Client: The target is a TrmH family RNA methyltransferase from a Candidatus Saccharibacteria bacterium.

Target sequence: MRKNCLVAVDIRSTHNIGSLFRTCDGFNSDLWLVGICPKPNFQGDDRLPHIVRKIEKDISKTALGAEKTVRWHSAHNLNECIKKLREHGYRIVAIEQNTKSKNLYEFDSDDRPVAIILGREVEGLSELELNLCDEIYEIPMHGKKESFNVSVVAGIALYQISKND

Starting nanobody sequence: QVQLQESGGGSVQAGGSLKLSCAASGRTFSIELMGWFRQAPGQDREFVATIDRDGDTHYADSVKGRFTISRDNAKNTGYLQMNSLKPEDTAVYYCAAFLDYLEASIGKVAYWGQGTQVTVSS

Here is the predicted structure of the unmutated complex.
């Protein structure tokens, strides 16, 4: 069975990160926490312990324990993350409103695992970051809002990309 | 747009006490944590203590039981009461402000004070 993953780039909200953990649990996917993201404690962690405990508490409010069962990884930046993912054969797929994007409904599965790249809530992904990705898709908006919450994007994207697994 | 001004440093004999103050000005409501770091000559800057908006504190092991951090949110001022001072506490003490817990967790200080010298003679 192909194992897809989510990649969160500088998603700073513990609420959103906890929701992403829960989404990854539901799809049996790994989660990558790239750049400045809240992270649970890990071995060799040199962060201030009491602050890490507060971050873990806040993540758990929306993750509901998934942060302890989902396999997760970290990287300093997207380039570092993508190099590791390419070594394991991942298609690198960004979800972003962009002039070069395709409608996510057009996504065609193949045998490769997919890494779904999600950008910062306000700024999204930079052009340099998008240039690292193999493909760019968007979820079209038909109402008055310009974007979905990142955890909603994650659920839609994983569901669409995983539908024939 | 936060400025931090330390005061209260000086010289004291071992066993003595000093109280440092850190007055914050500007957009002070944005400060999640206030903290103190110190740097002895030839050493890296090291963590001493933090206090968050709710009054929750954390201390380096080397100062536990001797130092007390506090903050007065109405005055936008943090304090470090230093008791039972040892020569090893000699350092420049820096006030620090963190704007959120995420950056605080990795030690990324948003604003530094200029530092105040504490000298403890044997």
């Amino acid at each position: 069975m192909r194992k897809n993953c989510l990649v969160a780039v500088d998603i700073r909200s513990t609420h959103n990160i906890g929701s992403l953990f829960r989404t990854c649990d539901g799809f049996n996917s790994d989660l990558w926490l790239v750049g400045i993201c809240p992270k649970p404690n890990f071995q060799g962690d040199d962060r201030l312990p009491h602050i890490v405990r507060k971050i873990e508490k806040d993540i758990s409010k929306t993750a509901l324990g998934a942060e302890k069962t989902v396999r997760w990884h970290s990287a300093h930046n997207l380039n570092e993350c993508i190099k590791k993912l390419r070594e394991h054969g991942y298609r690198i797929v960004a979800i972003e409103q962009n002039t070069k994007s395709k409608n996510l409904y057009e996504f065609d599965s193949d045998d490769r695992p997919v890494a779904i790249i999600l950008g910062r809530e306000v700024e999204g992904l930079s052009e340099l970051e998008l240039n690292l990705c193999d493909e760019i898709y968007e979820i079209p908006m038909h109402g008055k809002k310009e974007s979905f919450n990142v955890s909603v994007v994650a659920g839609i994207a994983l569901y669409q990309i995983s539908k024939n697994d | 747009q936060v400025q931090l001004q330390e005061s209260g440093g000086g010289s004291v004999q071992a066993g003595g006490s000093l109280k440092l103050s850190c007055a914050a000005s500007g957009r002070t409501f944005s400060i999640e944590l206030m903290g103190w770091f110190r740097q002895a000559p030839g050493q890296d800057r090291e963590f001493v203590a933090t206090i968050d908006r709710d009054g929750d504190t954390h201390y380096a092991d080397s100062v536990k039981g001797r130092f007390t951090i506090s903050r007065d949110n109405a005055k936008n001022t943090g304090y470090l009461q230093m008791n039972s001072l040892k020569p090893e506490d000699t350092a420049v003490y820096y006030c620090a402000a963190f704007l959120d817990y995420l950056e605080a967790s990795i030690g990324k200080v948003a604003y530094w004070g200029q530092g105040t010298q504490v000298t403890v003679s044997s």

Consultant: All structures and binding effects here are computed estimates, with no experimental test behind them.

Client: What does Y101I, in the nanobody's CDR3, do?

Consultant: Predicted affinity rises, and this mutant becomes the running best. The starting design has no reliable placement on the target, whereas Ile101 now rests against the target's helical residues Ile51, Lys54 and Ile55. Their hydrocarbon portions plausibly suit a nonpolar partner.

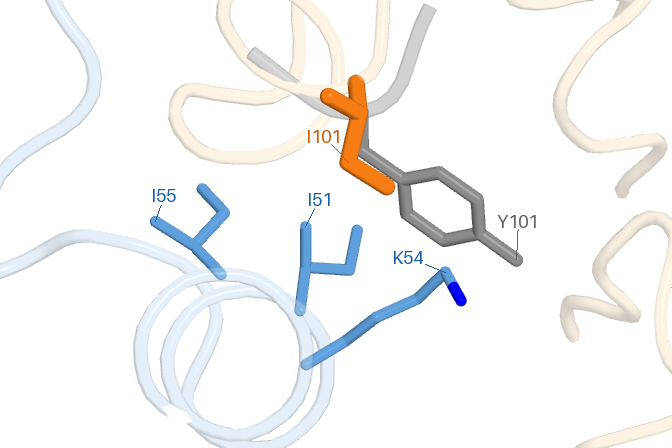
Y101I beside target Ile51, Lys54 and Ile55, with the old side chain gray, the new one orange and target residues blue. In every panel, a dashed line is a polar contact in that particular model; the text counts only contacts that most of the models share.

Client: What about I106L, also in CDR3?

Consultant: It is predicted to be tolerated, with no real change, so Ile106 stays. Both side chains lie against target Arg47, suggesting that this contact is indifferent to where they branch.

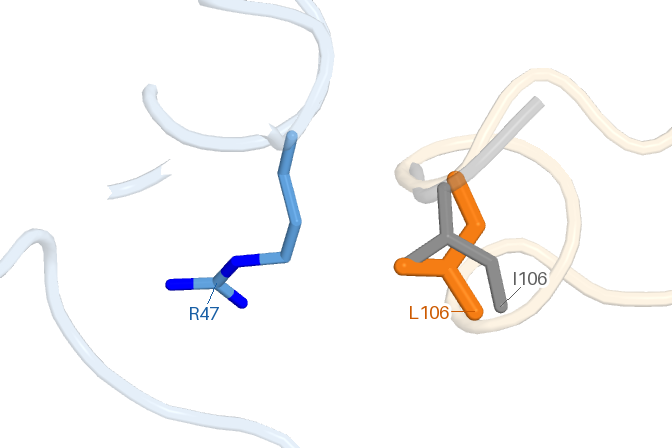
I106L beside target Arg47.

Client: And D54G in CDR2 together with I106N?

Consultant: The pair is predicted to destabilize the complex greatly. In the running best, binder Asp54 forms a salt bridge with target Lys54, and Ile106 leans on target Arg47. The mutant cannot be placed with confidence, and either substitution could be responsible.

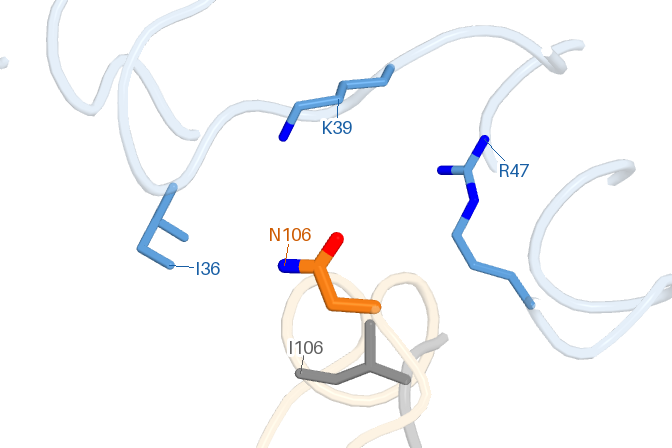
I106N with target Ile36, Lys39 and Arg47.

Client: How does S105L in CDR3 fare?

Consultant: It is much less likely to bind, by the model. Binder Ser105 fits against target Arg47 and Ile51 while its backbone hydrogen-bonds to that of target Leu48. Leucine leaves no dependable pose, perhaps because it cannot reproduce serine's close fit.

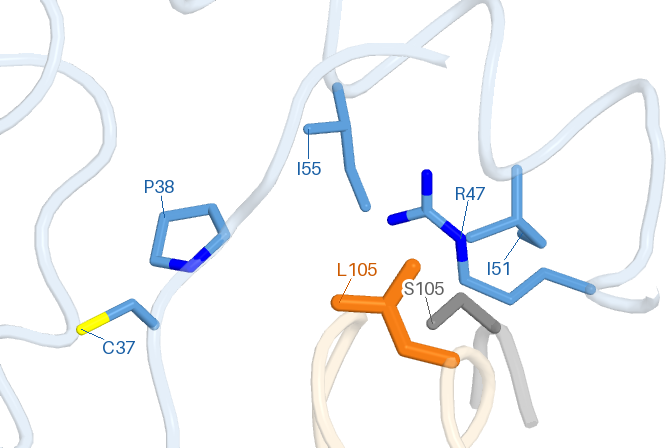
S105L with target Cys37, Pro38, Arg47, Ile51 and Ile55.

Client: What happens with A104R and S105A in that loop?

Consultant: Predicted affinity falls sharply. Binder Ala104 only grazes target Leu48 and Ile51, next to the backbone bond made by Ser105, and the mutant has no convincing docking. Arginine's bulk or the missing serine hydroxyl might matter, but their effects are not separated.

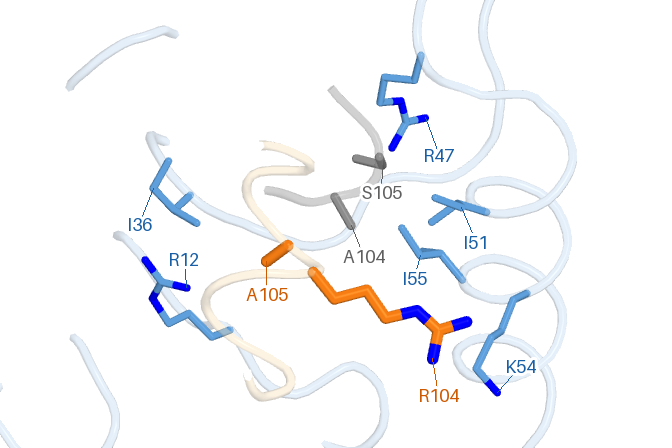
A104R and S105A laid onto the earlier pose, with target Arg12, Ile36, Arg47, Ile51, Lys54 and Ile55.

Client: What about D54Y in CDR2 with D100R in CDR3?

Consultant: The calculation strongly favors this mutant, and both substitutions enter the running best. Two salt bridges disappear, from binder Asp54 to target Lys54 and from binder Asp100 to target Arg12. Tyr54 has no lasting contact, while Arg100 lies against target Ile36 despite the like charge of Arg12 nearby.

The pose also shifts. Binder Leu102 meets target Ile55, Ala104 gains a backbone hydrogen bond with target Leu48, Ser105 moves from target Arg47 to Asp46, and Ile101 leaves target Lys54 and Ile55. The new seating may outweigh the lost charge pairs, though neither substitution can take the credit alone.

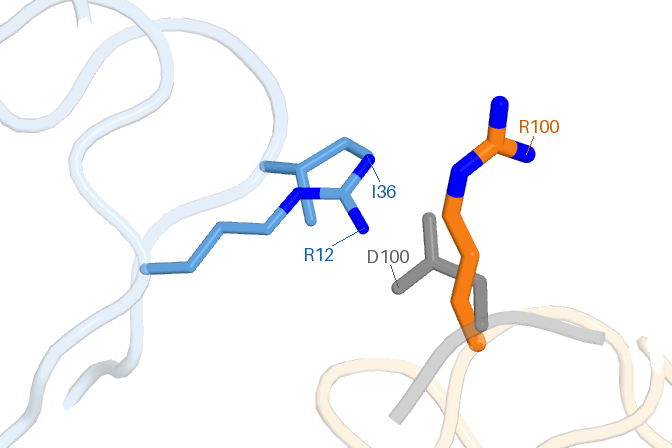
D100R near target Arg12 and Ile36, with the old binder laid onto the new pose.

Client: What does L99I in CDR3 do?

Consultant: It is predicted to be very damaging. Binder Leu99 has no persistent contact with the target, yet isoleucine leaves the placement uncertain. The contacts do not explain this; branching nearer the backbone might alter the loop's shape.

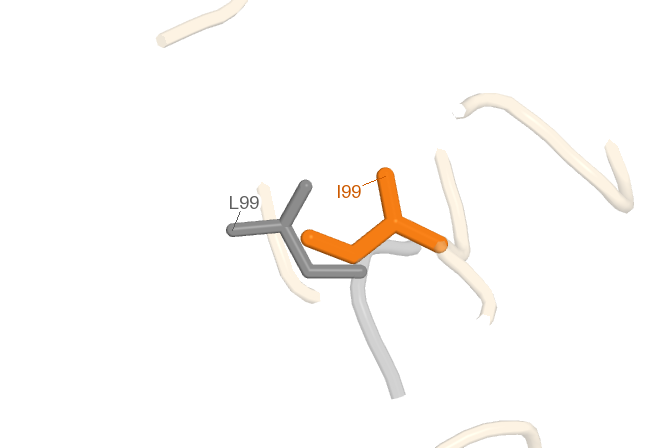
L99I, with no target residue near enough to draw.

Client: And R100N?

Consultant: Predicted affinity drops steeply, so Arg100 stays. Asparagine removes the positive charge near target Arg12, but no reliable pose remains. It may be too short to reach target Ile36 as arginine does.

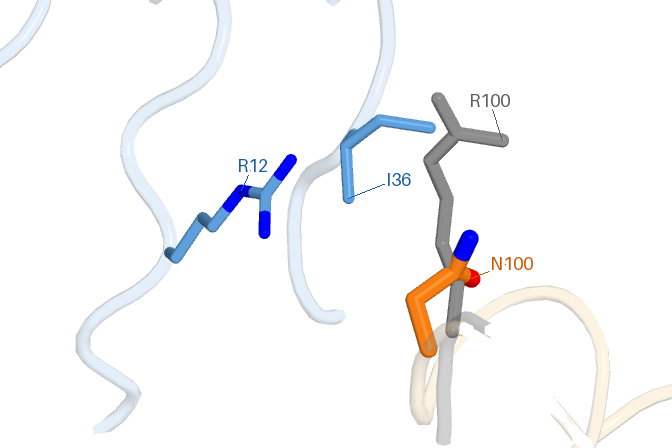
R100N laid onto the earlier pose, with target Arg12 and Ile36.

Client: How about R100Q?

Consultant: It is predicted to stabilize the complex and is carried forward. Binder Gln100 keeps the contact with target Ile36 without placing a like charge beside target Arg12. One methylene longer than asparagine, glutamine seems to combine neutrality with enough reach.

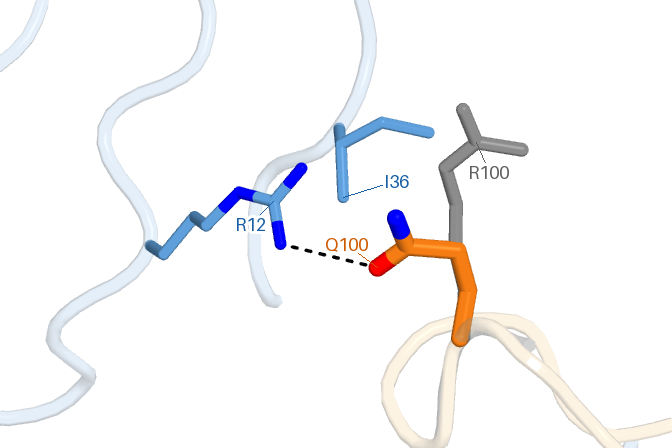
R100Q beside target Arg12 and Ile36.

Client: What comes of L33Y in CDR1?

Consultant: The calculation strongly disfavors it. Binder Leu33 only brushes target Leu48 and Ile51, and with tyrosine the model finds no trustworthy arrangement. A light contact need not mean there is room for an aromatic ring.

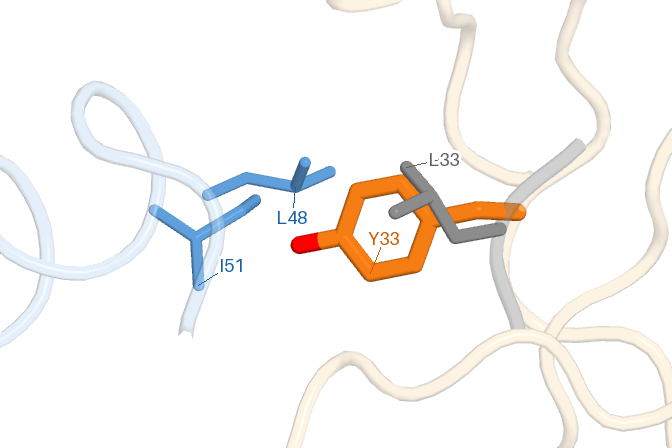
L33Y laid onto the earlier pose, with target Leu48 and Ile51.

Client: What about I101Y, L106L's neighbor G107A, and I106L, all together in CDR3?

Consultant: Predicted affinity rises, making this the running best. Tyr101 lies against target Ile51, as isoleucine did. Leu106 keeps a faint contact with target Asp46 and adds one with Leu48, while Ala107 skims Asp46 where glycine had no steady partner. Elsewhere, binder Glu32 gains a salt bridge with target Arg12, which may contribute.

No single substitution is isolated. Still, tyrosine is the starting residue at 101, so isoleucine's earlier advantage may depend on the surrounding sequence and pose.

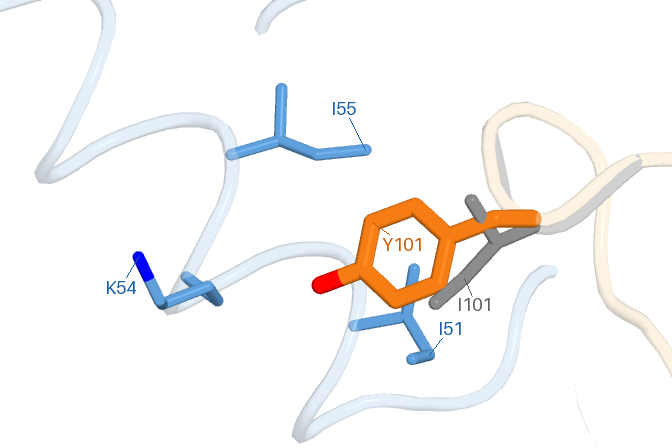
I101Y with target Ile51, Lys54 and Ile55.

Client: And Y101S, S105Y and A107T together?

Consultant: By the model, this mutant is far less likely to bind. In the running best, Tyr101 covers target Ile51, while Ser105 and, lightly, Ala107 meet target Asp46. The mutant has no credible pose, possibly through lost nonpolar surface at 101 or crowding at the other two positions.

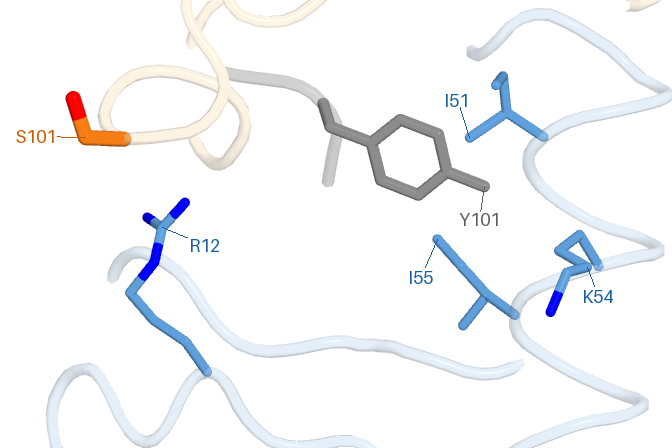
Y101S laid onto the earlier pose, with target Arg12, Ile51, Lys54 and Ile55.

Client: What does S105D do alone?

Consultant: It is predicted to destabilize the complex severely. Asp105 keeps serine's contact with target Asp46 and adds target Arg47. Binder Gln100 regains contact with target Ile36, but binder Phe98 loses target Leu48. That loss, or repulsion between the two aspartates, may outweigh the gains.

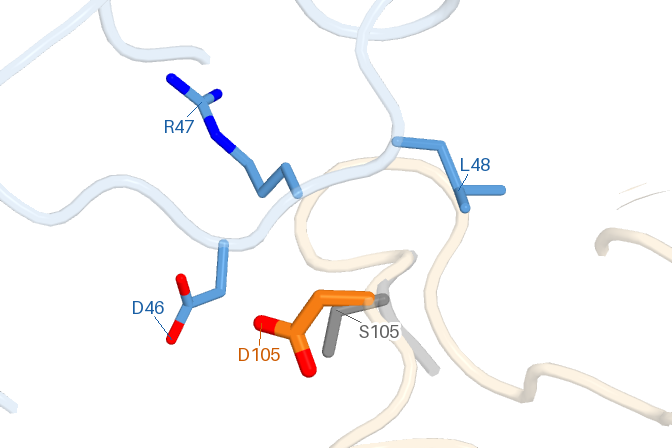
S105D with target Asp46, Arg47 and Leu48.

Client: And S105G?

Consultant: This is heavily disfavored by the calculation. Glycine removes the side chain at the position facing target Asp46, and the binder's placement becomes unreliable. Smallness alone is apparently insufficient: serine may supply a useful hydroxyl or keep the loop less flexible.

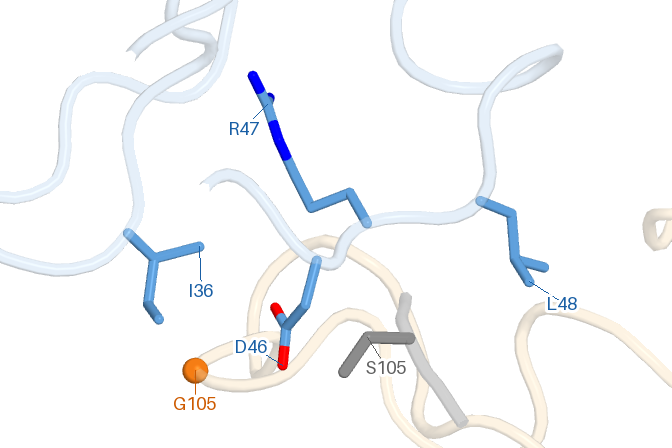
S105G laid onto the earlier pose, with target Ile36, Asp46, Arg47 and Leu48.

Client: How do T50Y in CDR2 and L106F in CDR3 fare?

Consultant: Predicted affinity falls a long way. Binder Thr50 both touches and hydrogen-bonds to target His50, whereas Tyr50 lies against target Ile51 instead. Phe106, like leucine, only grazes target Asp46 and Leu48. Binder Tyr101 gains target Ile55, but Glu32 loses its bridge to target Arg12, and binder Phe37 leaves target Leu48. The contacts cast more suspicion on T50Y, without isolating it.

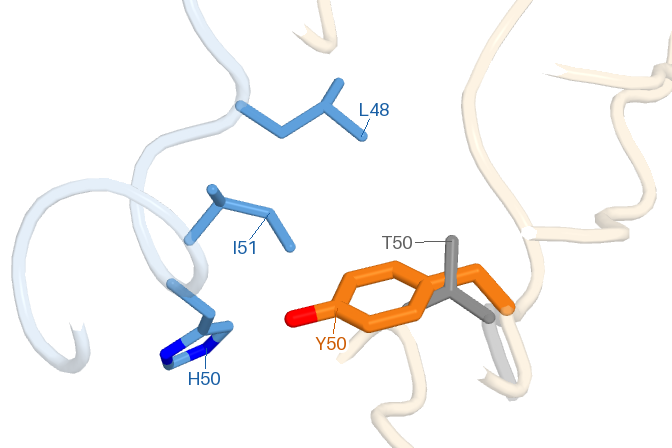
T50Y with target Leu48, His50 and Ile51.

Client: What about A104M in CDR3?

Consultant: It is predicted to be highly damaging, and the running best stands. Met104 preserves the backbone bond to target Leu48 and adds contact with target Ile51, while Tyr101 gains target Ile55. However, binder Glu32 loses its bridge to target Arg12, and binder Thr50 and Phe98 stop packing against target His50 and Leu48, respectively. The longer side chain may pry the wider interface apart.

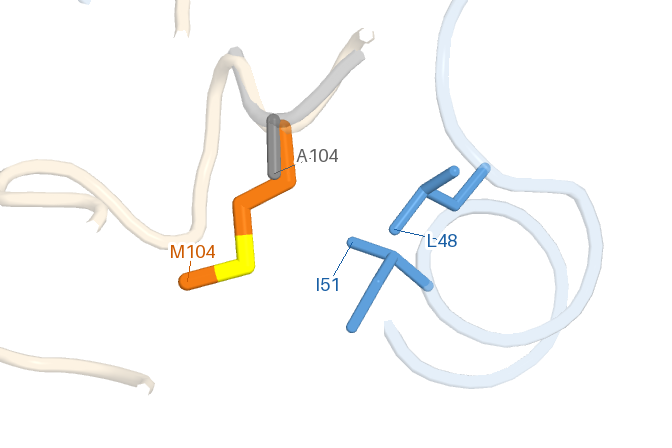
A104M beside target Leu48 and Ile51.

Client: Which design is best overall?

Consultant: The one carrying D54Y, D100Q, I106L and G107A, with position 101 back at tyrosine. Its predicted affinity is far above the start's, and its interface is modeled with confidence.

Its sequence: QVQLQESGGGSVQAGGSLKLSCAASGRTFSIELMGWFRQAPGQDREFVATIDRYGDTHYADSVKGRFTISRDNAKNTGYLQMNSLKPEDTAVYYCAAFLQYLEASLAKVAYWGQGTQVTVSS

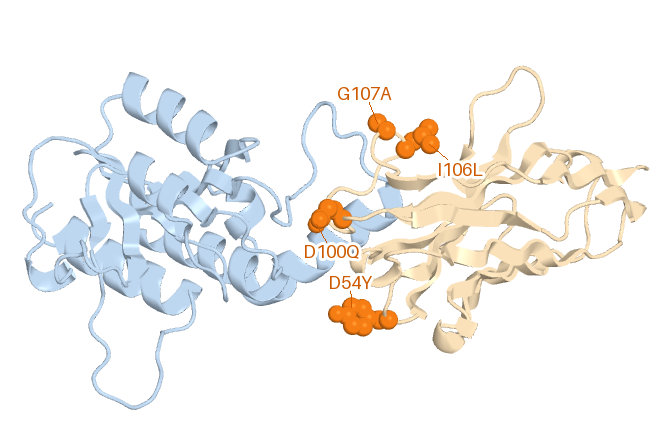
The whole final complex, with the target pale blue, the binder pale orange and side chains that differ from the start as orange spheres.

Client: So what does this target want from a binder?

Consultant: The predictions favor nonpolar coverage of its loops and adjoining helix. Binder Leu102 nestles among target Arg12, Ile36, Cys37, Pro38 and Ile55. Binder Tyr101 covers target Ile51, Glu103 rests on target Ile36, and binder Phe37 and Phe98 meet target Leu48. Around target His50 sit binder Phe47, His58 and the small, hydrogen-bonding Thr50.

They also favor polar partners for target Arg12: an acidic Glu32 and a neutral Gln100, which hydrogen-bonds to it in this design. The preferred CDR3 keeps Leu99, a small Ala104 bonded to the backbone of target Leu48, and Ser105 against target Asp46.

They disfavor every tested replacement of binder Ser105, isoleucine at 99, asparagine at 100, and mutants with bulkier residues at 33, 50 or 104. An added local contact is not favored when it costs established contacts elsewhere.